User: What is the target, and where does the binder sit on it?

Model: The target is a DUF4393 domain-containing protein from Bacteroidales, possibly just one domain of it. The site is mostly helical, with some loops, and mixes charged side chains with hydrophobic ones. All structures and outcomes here are predicted, and none comes from a measurement.

User: The target sequence is: MKKENVIEKGMVAIKGITAMIPVLGGTLTSVWSDIDAIQAKRKHERLEEFYLSLEMEVQKIKEQINESYINQPDFLDVFEQTARHIVNERKEEKRILFRNILLSSITAKECSYDKTEKYLRILEQMNGLELLILRILQNPSEFNRQNGEKIKDPNAPTPGYRNLIIYTRTYFFIEMLSELLNAAQEDVAESIYYLESNRLIVDNVSLSKLQTNGHPIRTLEDKLTSKGKDLIAFIIR

The starting binder is a nanobody, numbered sequentially rather than by an antibody scheme: QLQLVESGGGLVQAGGSMRLSCAASRNTFFLYMGWHRQAPGKQRELVAKIGIFGIDYADSVKGRFTISRDNTKNTVYLQMNSLKVEDTAVYYCAAEISNDDDDYWGQGTQVTVSS

Predicted complex (target, then binder):
């Protein structure tokens, strides 16, 4: 009889992940008796939200799950770390990104504890500005279009004019990014430093400039490293 | 303190269209902005949101509702087309920022779809 082989690949993975939920609930909550009751309630709510959303998402990806990896101790450690990050994260949008890193770790072609643990730490220390910068640098032109073409082409035709003078100008990365973000250049530079220190963006990007007669948004192109692109792929799902 | 103010609600016939607006009282960075709704006797549910990395819609509104954002005005819009009686609810604007607070909610605006 081959019933267990036919029932499939997704079923073993779902049972493994679902069985961890009660165990982690008990383990994580055992230390919450020493904190304020309101904080403990908030942590319990985040944990329940995580479990419910995880069950739903695992069903959607069950055929992609690496069943060999999820049965290893390394996965249990990653799962526990993800849960700890989530219960301590006040922002729902970041909690979703932590969950997405976990989901991406179990469907990745090359599952890795070390890589997943590093991405969880990097995300844990990111603020909203750093996340938005990564979003922009993923596709600056698309973001600019979606936000009302805030960065404009200075050589776009002016109605009623016959003048065809084409202007070449110098555009600075920090200024273009700050304008698109509507953020102070000092705050943007600080966030750029964090992203550089984790090798998510290319070195010395804060000094970057482009002299062009084309669209100035190109000043922001090609600034993600392969690691930065991979992290974004892990959090977007 | 940040305030979210909804506008654009009211009465509309089934099959009609309506646009809701939600303006934030100050310029700040949002992790998301979006809309929830609560019909009488039901739990509040997500309708649509713009997060950092994408837009989400409830299955019940996909293809009929469109969320958009004007970052220059700190305003999010919900274009509601092909309205159904089931869309009758109080619609709440919600936002999440990177600071210490969890969530911000507007006062709500009533949308009533009549047969």

What does Y32K do in the binder's CDR1?

Model: It is predicted to diminish binding. Y32 only grazes the target's E92 and E93. Lysine might seem a natural partner for these glutamates, but the variant has no reliable pose to show such a pairing.

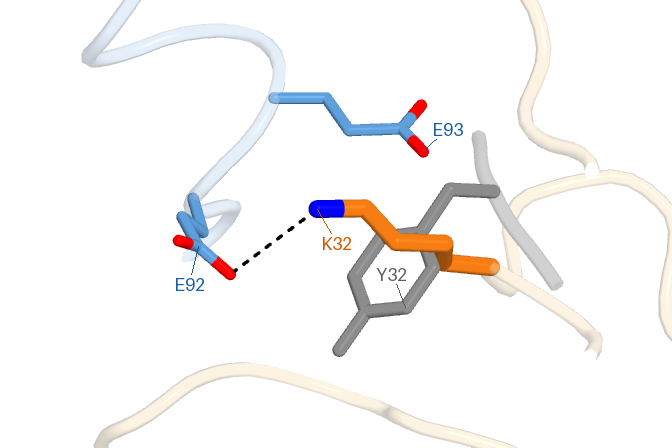
Y32K near target E92 and E93, with the old side chain gray, the new one orange and target residues blue. These views use one predicted model apiece and draw its polar contacts as dashes; a bond that most other predictions lack is treated as absent in the text.

User: What about D102P in CDR3?

Model: It scores below the starting design. D102 makes only marginal contact with the target's K91, and the variant cannot be placed with confidence. Proline may restrict the loop's shape, since so faint a contact explains little.

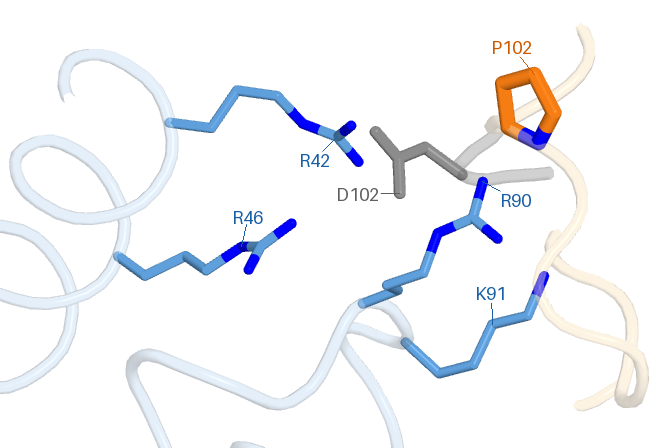
D102P, laid onto the earlier pose, with target R42, R46, R90 and K91.

User: And I52L in CDR2?

Model: The modelled interaction gets stronger, so I52L is carried forward. Isoleucine lies against the target's L131 and R135, and its backbone hydrogen-bonds to E93 and R135. Leucine keeps the E93 bond and nestles against L131 and L132, suggesting that branching farther from the backbone suits this hydrophobic patch. Elsewhere, the binder's F29 gains contact with target F143 and N147, and its K49 with target I96.

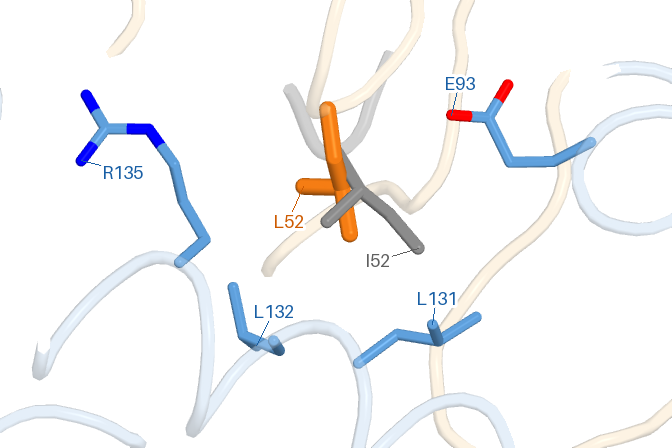
I52L with target E93, L131, L132 and R135.

User: How does I97W in CDR3 compare with that design?

Model: This step scores below it. Isoleucine and tryptophan both merely brush the target's K91, so the large ring finds no new partner. The contacts do not explain the decline.

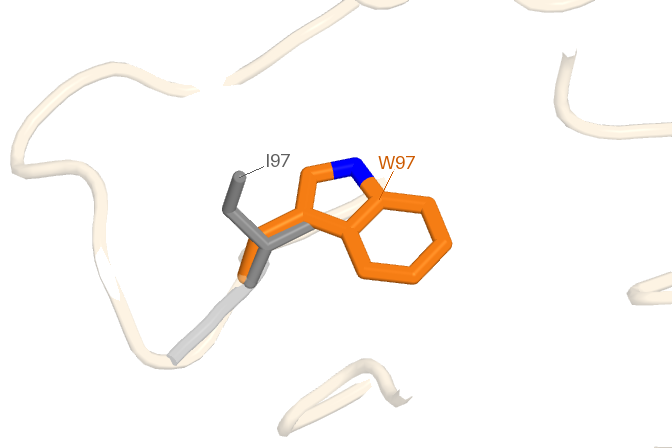
I97W, with no target residue close enough to be drawn.

User: What happens with L52Y?

Model: The modelled interaction gets much weaker. Leucine fits against the target's L131 and L132, whereas the tyrosine variant has no dependable pose. A rigid ring with a polar tip may be too much for that space.

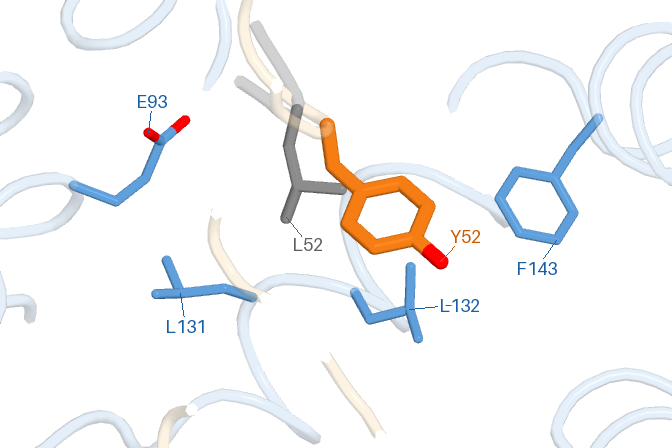
L52Y with target E93, L131, L132 and F143.

User: And D101Q in CDR3?

Model: The edit is predicted to diminish binding. D101 just reaches the target's K91, and placement with glutamine is uncertain. Removing a negative charge near that lysine could cost some electrostatic attraction.

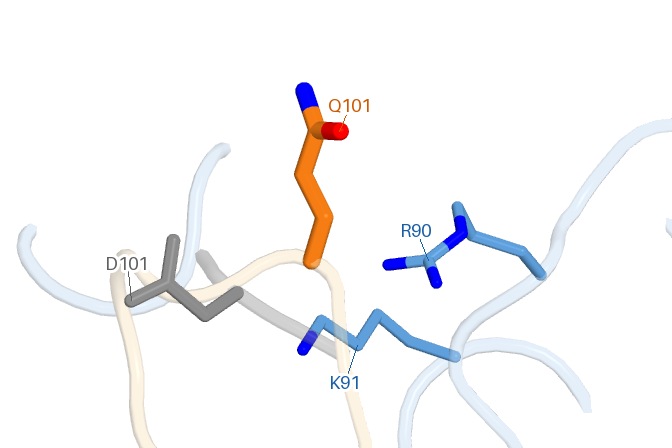
D101Q with target R90 and K91.

User: What does E96L do in the same loop?

Model: It scores far below the best design so far. E96 rests against the target's K91 and E92 and hydrogen-bonds to the backbone of E92 and E93, despite sharing E92's charge. Leucine leaves the pose unresolved. It removes the like charge, but its side chain cannot form those bonds, which probably matter more.

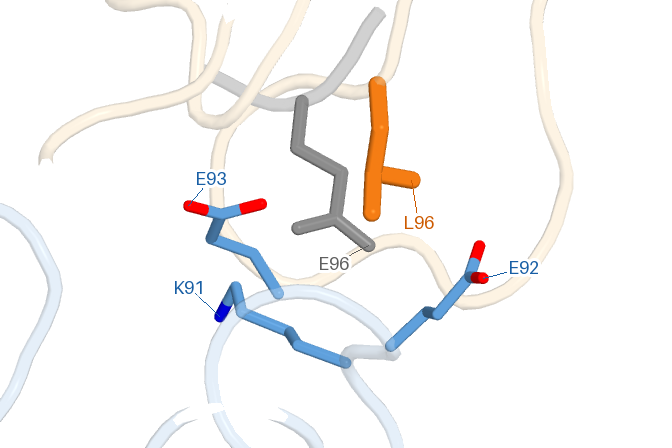
E96L with target K91, E92 and E93.

User: How does L52R fare?

Model: It is predicted to diminish binding sharply, and no trustworthy pose emerges. Although the target's E93 is nearby, leucine's side chain sits against L131 and L132, a nonpolar surface that is probably a poor home for a long, charged arginine.

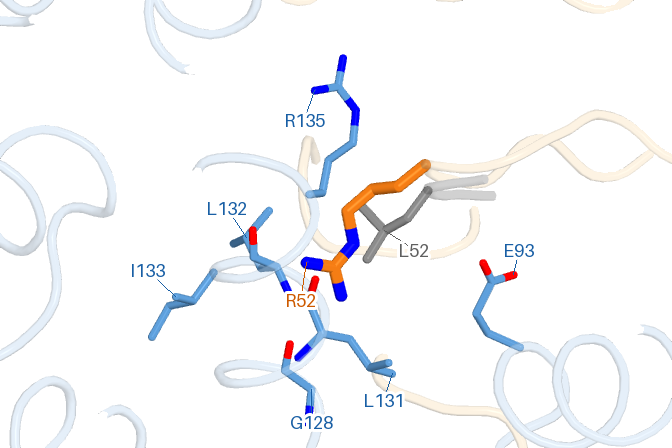
L52R, laid onto the earlier pose, with target E93, L131, L132 and R135.

User: What about D56E in CDR2?

Model: This edit is predicted to boost binding, and it joins I52L in the best design so far. Aspartate hardly reaches the target's I96 and R99. Glutamate lies against I96 and forms a salt bridge with R99. The extra methylene apparently delivers the same charge to where it can pair.

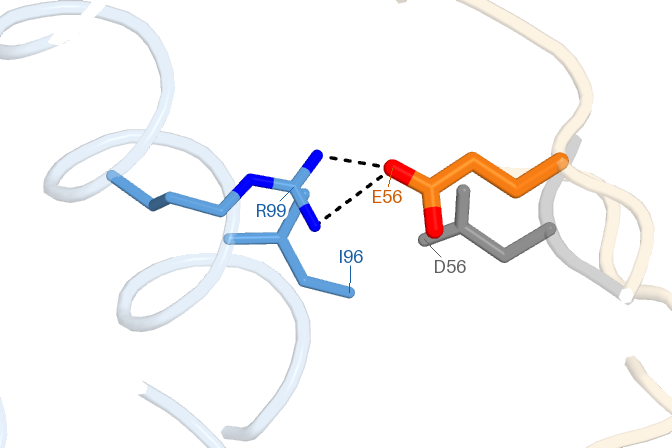
D56E with target I96 and R99.

User: And L52W on that design?

Model: The modelled interaction becomes far weaker. Here leucine contacts the target's L131 and L132, with its backbone bonded to E93 and R135. Tryptophan yields no convincing pose. As with tyrosine and arginine, excess size is a plausible cause.

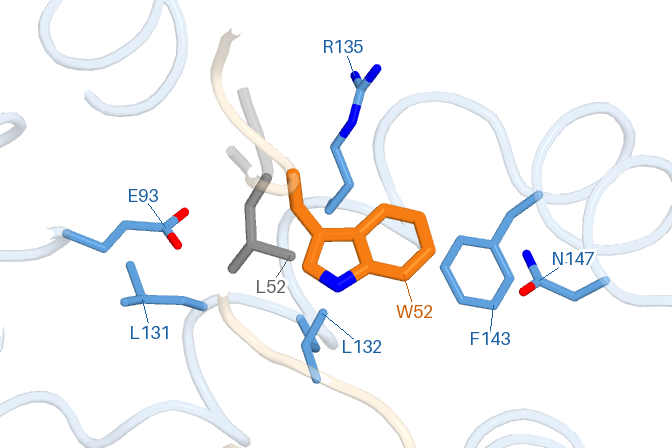
L52W with target E93, L131, L132, R135, F143 and N147.

User: What does E96R do?

Model: It scores far below the best design so far, and its pose is uncertain. A positive charge looks attractive beside the target's E92, but arginine cannot accept hydrogen bonds from the backbone of E92 and E93 as glutamate can. Together with E96L, this suggests the position needs an acceptor.

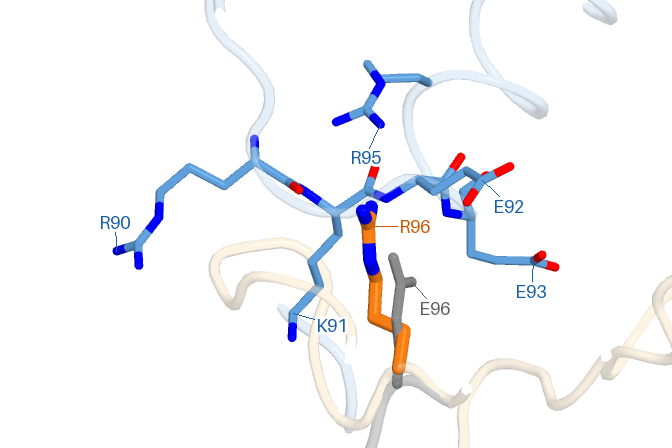
E96R, laid onto the earlier pose, with target R90, K91, E92, E93 and R95.

User: How about Y32I in CDR1?

Model: This step is predicted to diminish binding greatly. In the best design so far, Y32 leans on the target's E92 and hydrogen-bonds to it, a closer contact than at the start. The isoleucine variant cannot be placed reliably. Neither it nor lysine offers a ring with a hydroxyl, which may be what this spot needs.

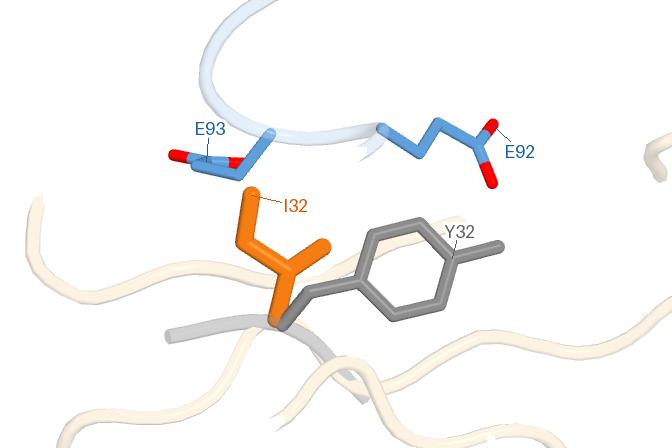
Y32I, laid onto the earlier pose, with target E92 and E93.

User: And F29K, also in CDR1?

Model: The modelled interaction gets much weaker. F29 sits among the target's L132, F143, N147 and L181, while lysine gives no credible pose. This largely hydrophobic cluster probably welcomes an aromatic ring and offers little compensation for burying a charge.

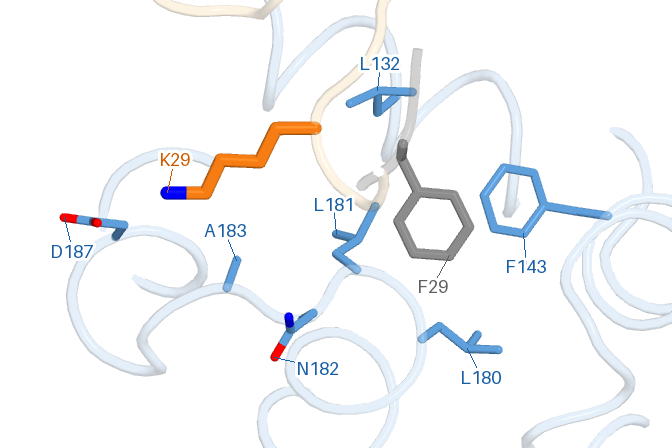
F29K with target residues including L132, F143, L180 and L181.

User: What happens with G51R in CDR2?

Model: It scores below the best design so far. Glycine scarcely meets the target's E93, whereas arginine forms salt bridges with E92 and E93 and presses against E93 and I96. However, the binder's K49 loses contact with target I96, its E56 loses the R99 salt bridge, and its E96 loses the bond to E92's backbone. The new contacts seem to displace more valuable ones.

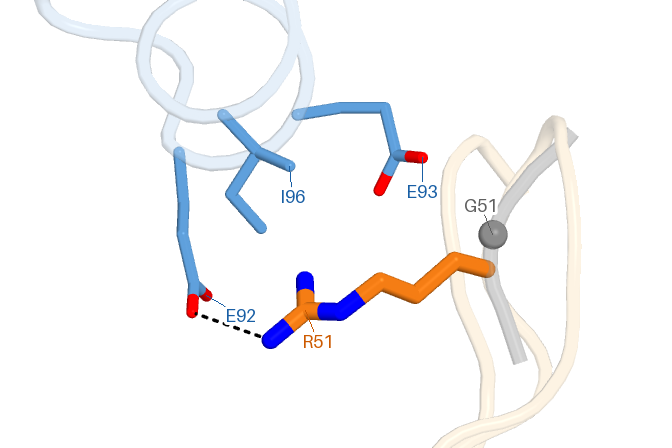
G51R with target E92, E93 and I96.

User: What about S98Y in CDR3?

Model: It is predicted to boost binding greatly, and it is kept. Serine contacts only the target's G128, while tyrosine covers G128, L129 and L132. The ring probably buries hydrophobic surface that serine cannot reach. The binder's framework residue D59 also gains contact with target M56.

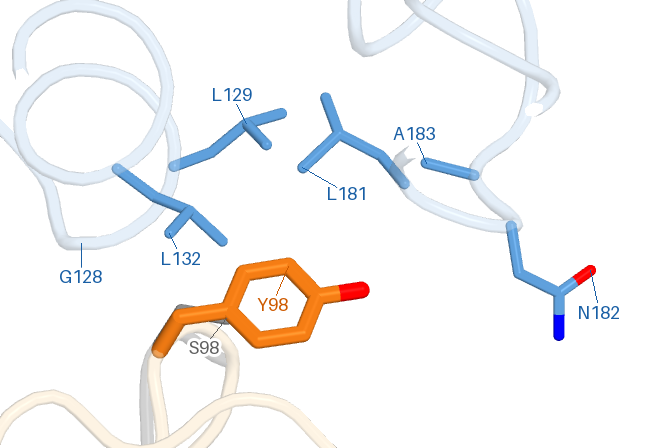
S98Y with target residues including G128, L129, L132 and L181.

User: Which design is best overall?

Model: The one carrying I52L, D56E and S98Y. It scores far above the start, and its interface is predicted with confidence.

Its sequence is: QLQLVESGGGLVQAGGSMRLSCAASRNTFFLYMGWHRQAPGKQRELVAKIGLFGIEYADSVKGRFTISRDNTKNTVYLQMNSLKVEDTAVYYCAAEIYNDDDDYWGQGTQVTVSS

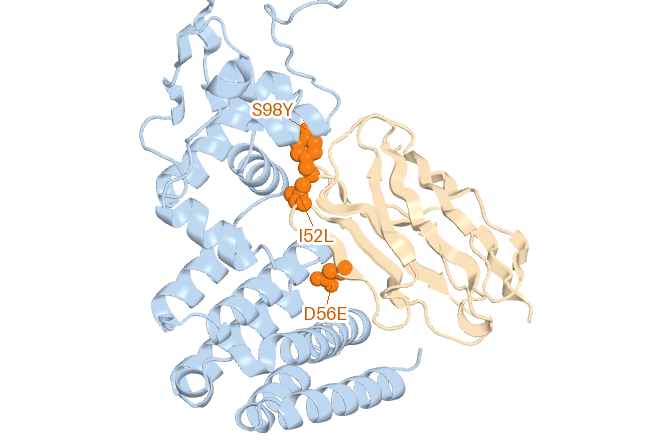
The whole final complex, with the target pale blue, the binder pale orange and side chains that differ from the start as orange spheres.

User: What does this target want from a binder?

Model: The predictions favor well-fitted nonpolar contact around the target's L132, supplied by the binder's aromatic F29 and Y98 and a medium-sized leucine at 52. The binder's F53 also lies against target L97, R135, I235 and I236, though no edit tests it.

On the charged part of the site, they favor precise polar contacts from the binder: glutamate at 56 to reach target R99, glutamate at 96 to bond to the backbone of target E92 and E93, and tyrosine at 32 to bond to E92.

They disfavor bulky replacements at binder position 52, lysine at 29, and trading established hydrogen bonds for an apparent charge match. Arginine at 51 adds salt bridges but costs contacts elsewhere. Even positions with little contact call for care, since the predictions prefer the binder's I97, D101 and D102 to tryptophan, glutamine and proline, respectively.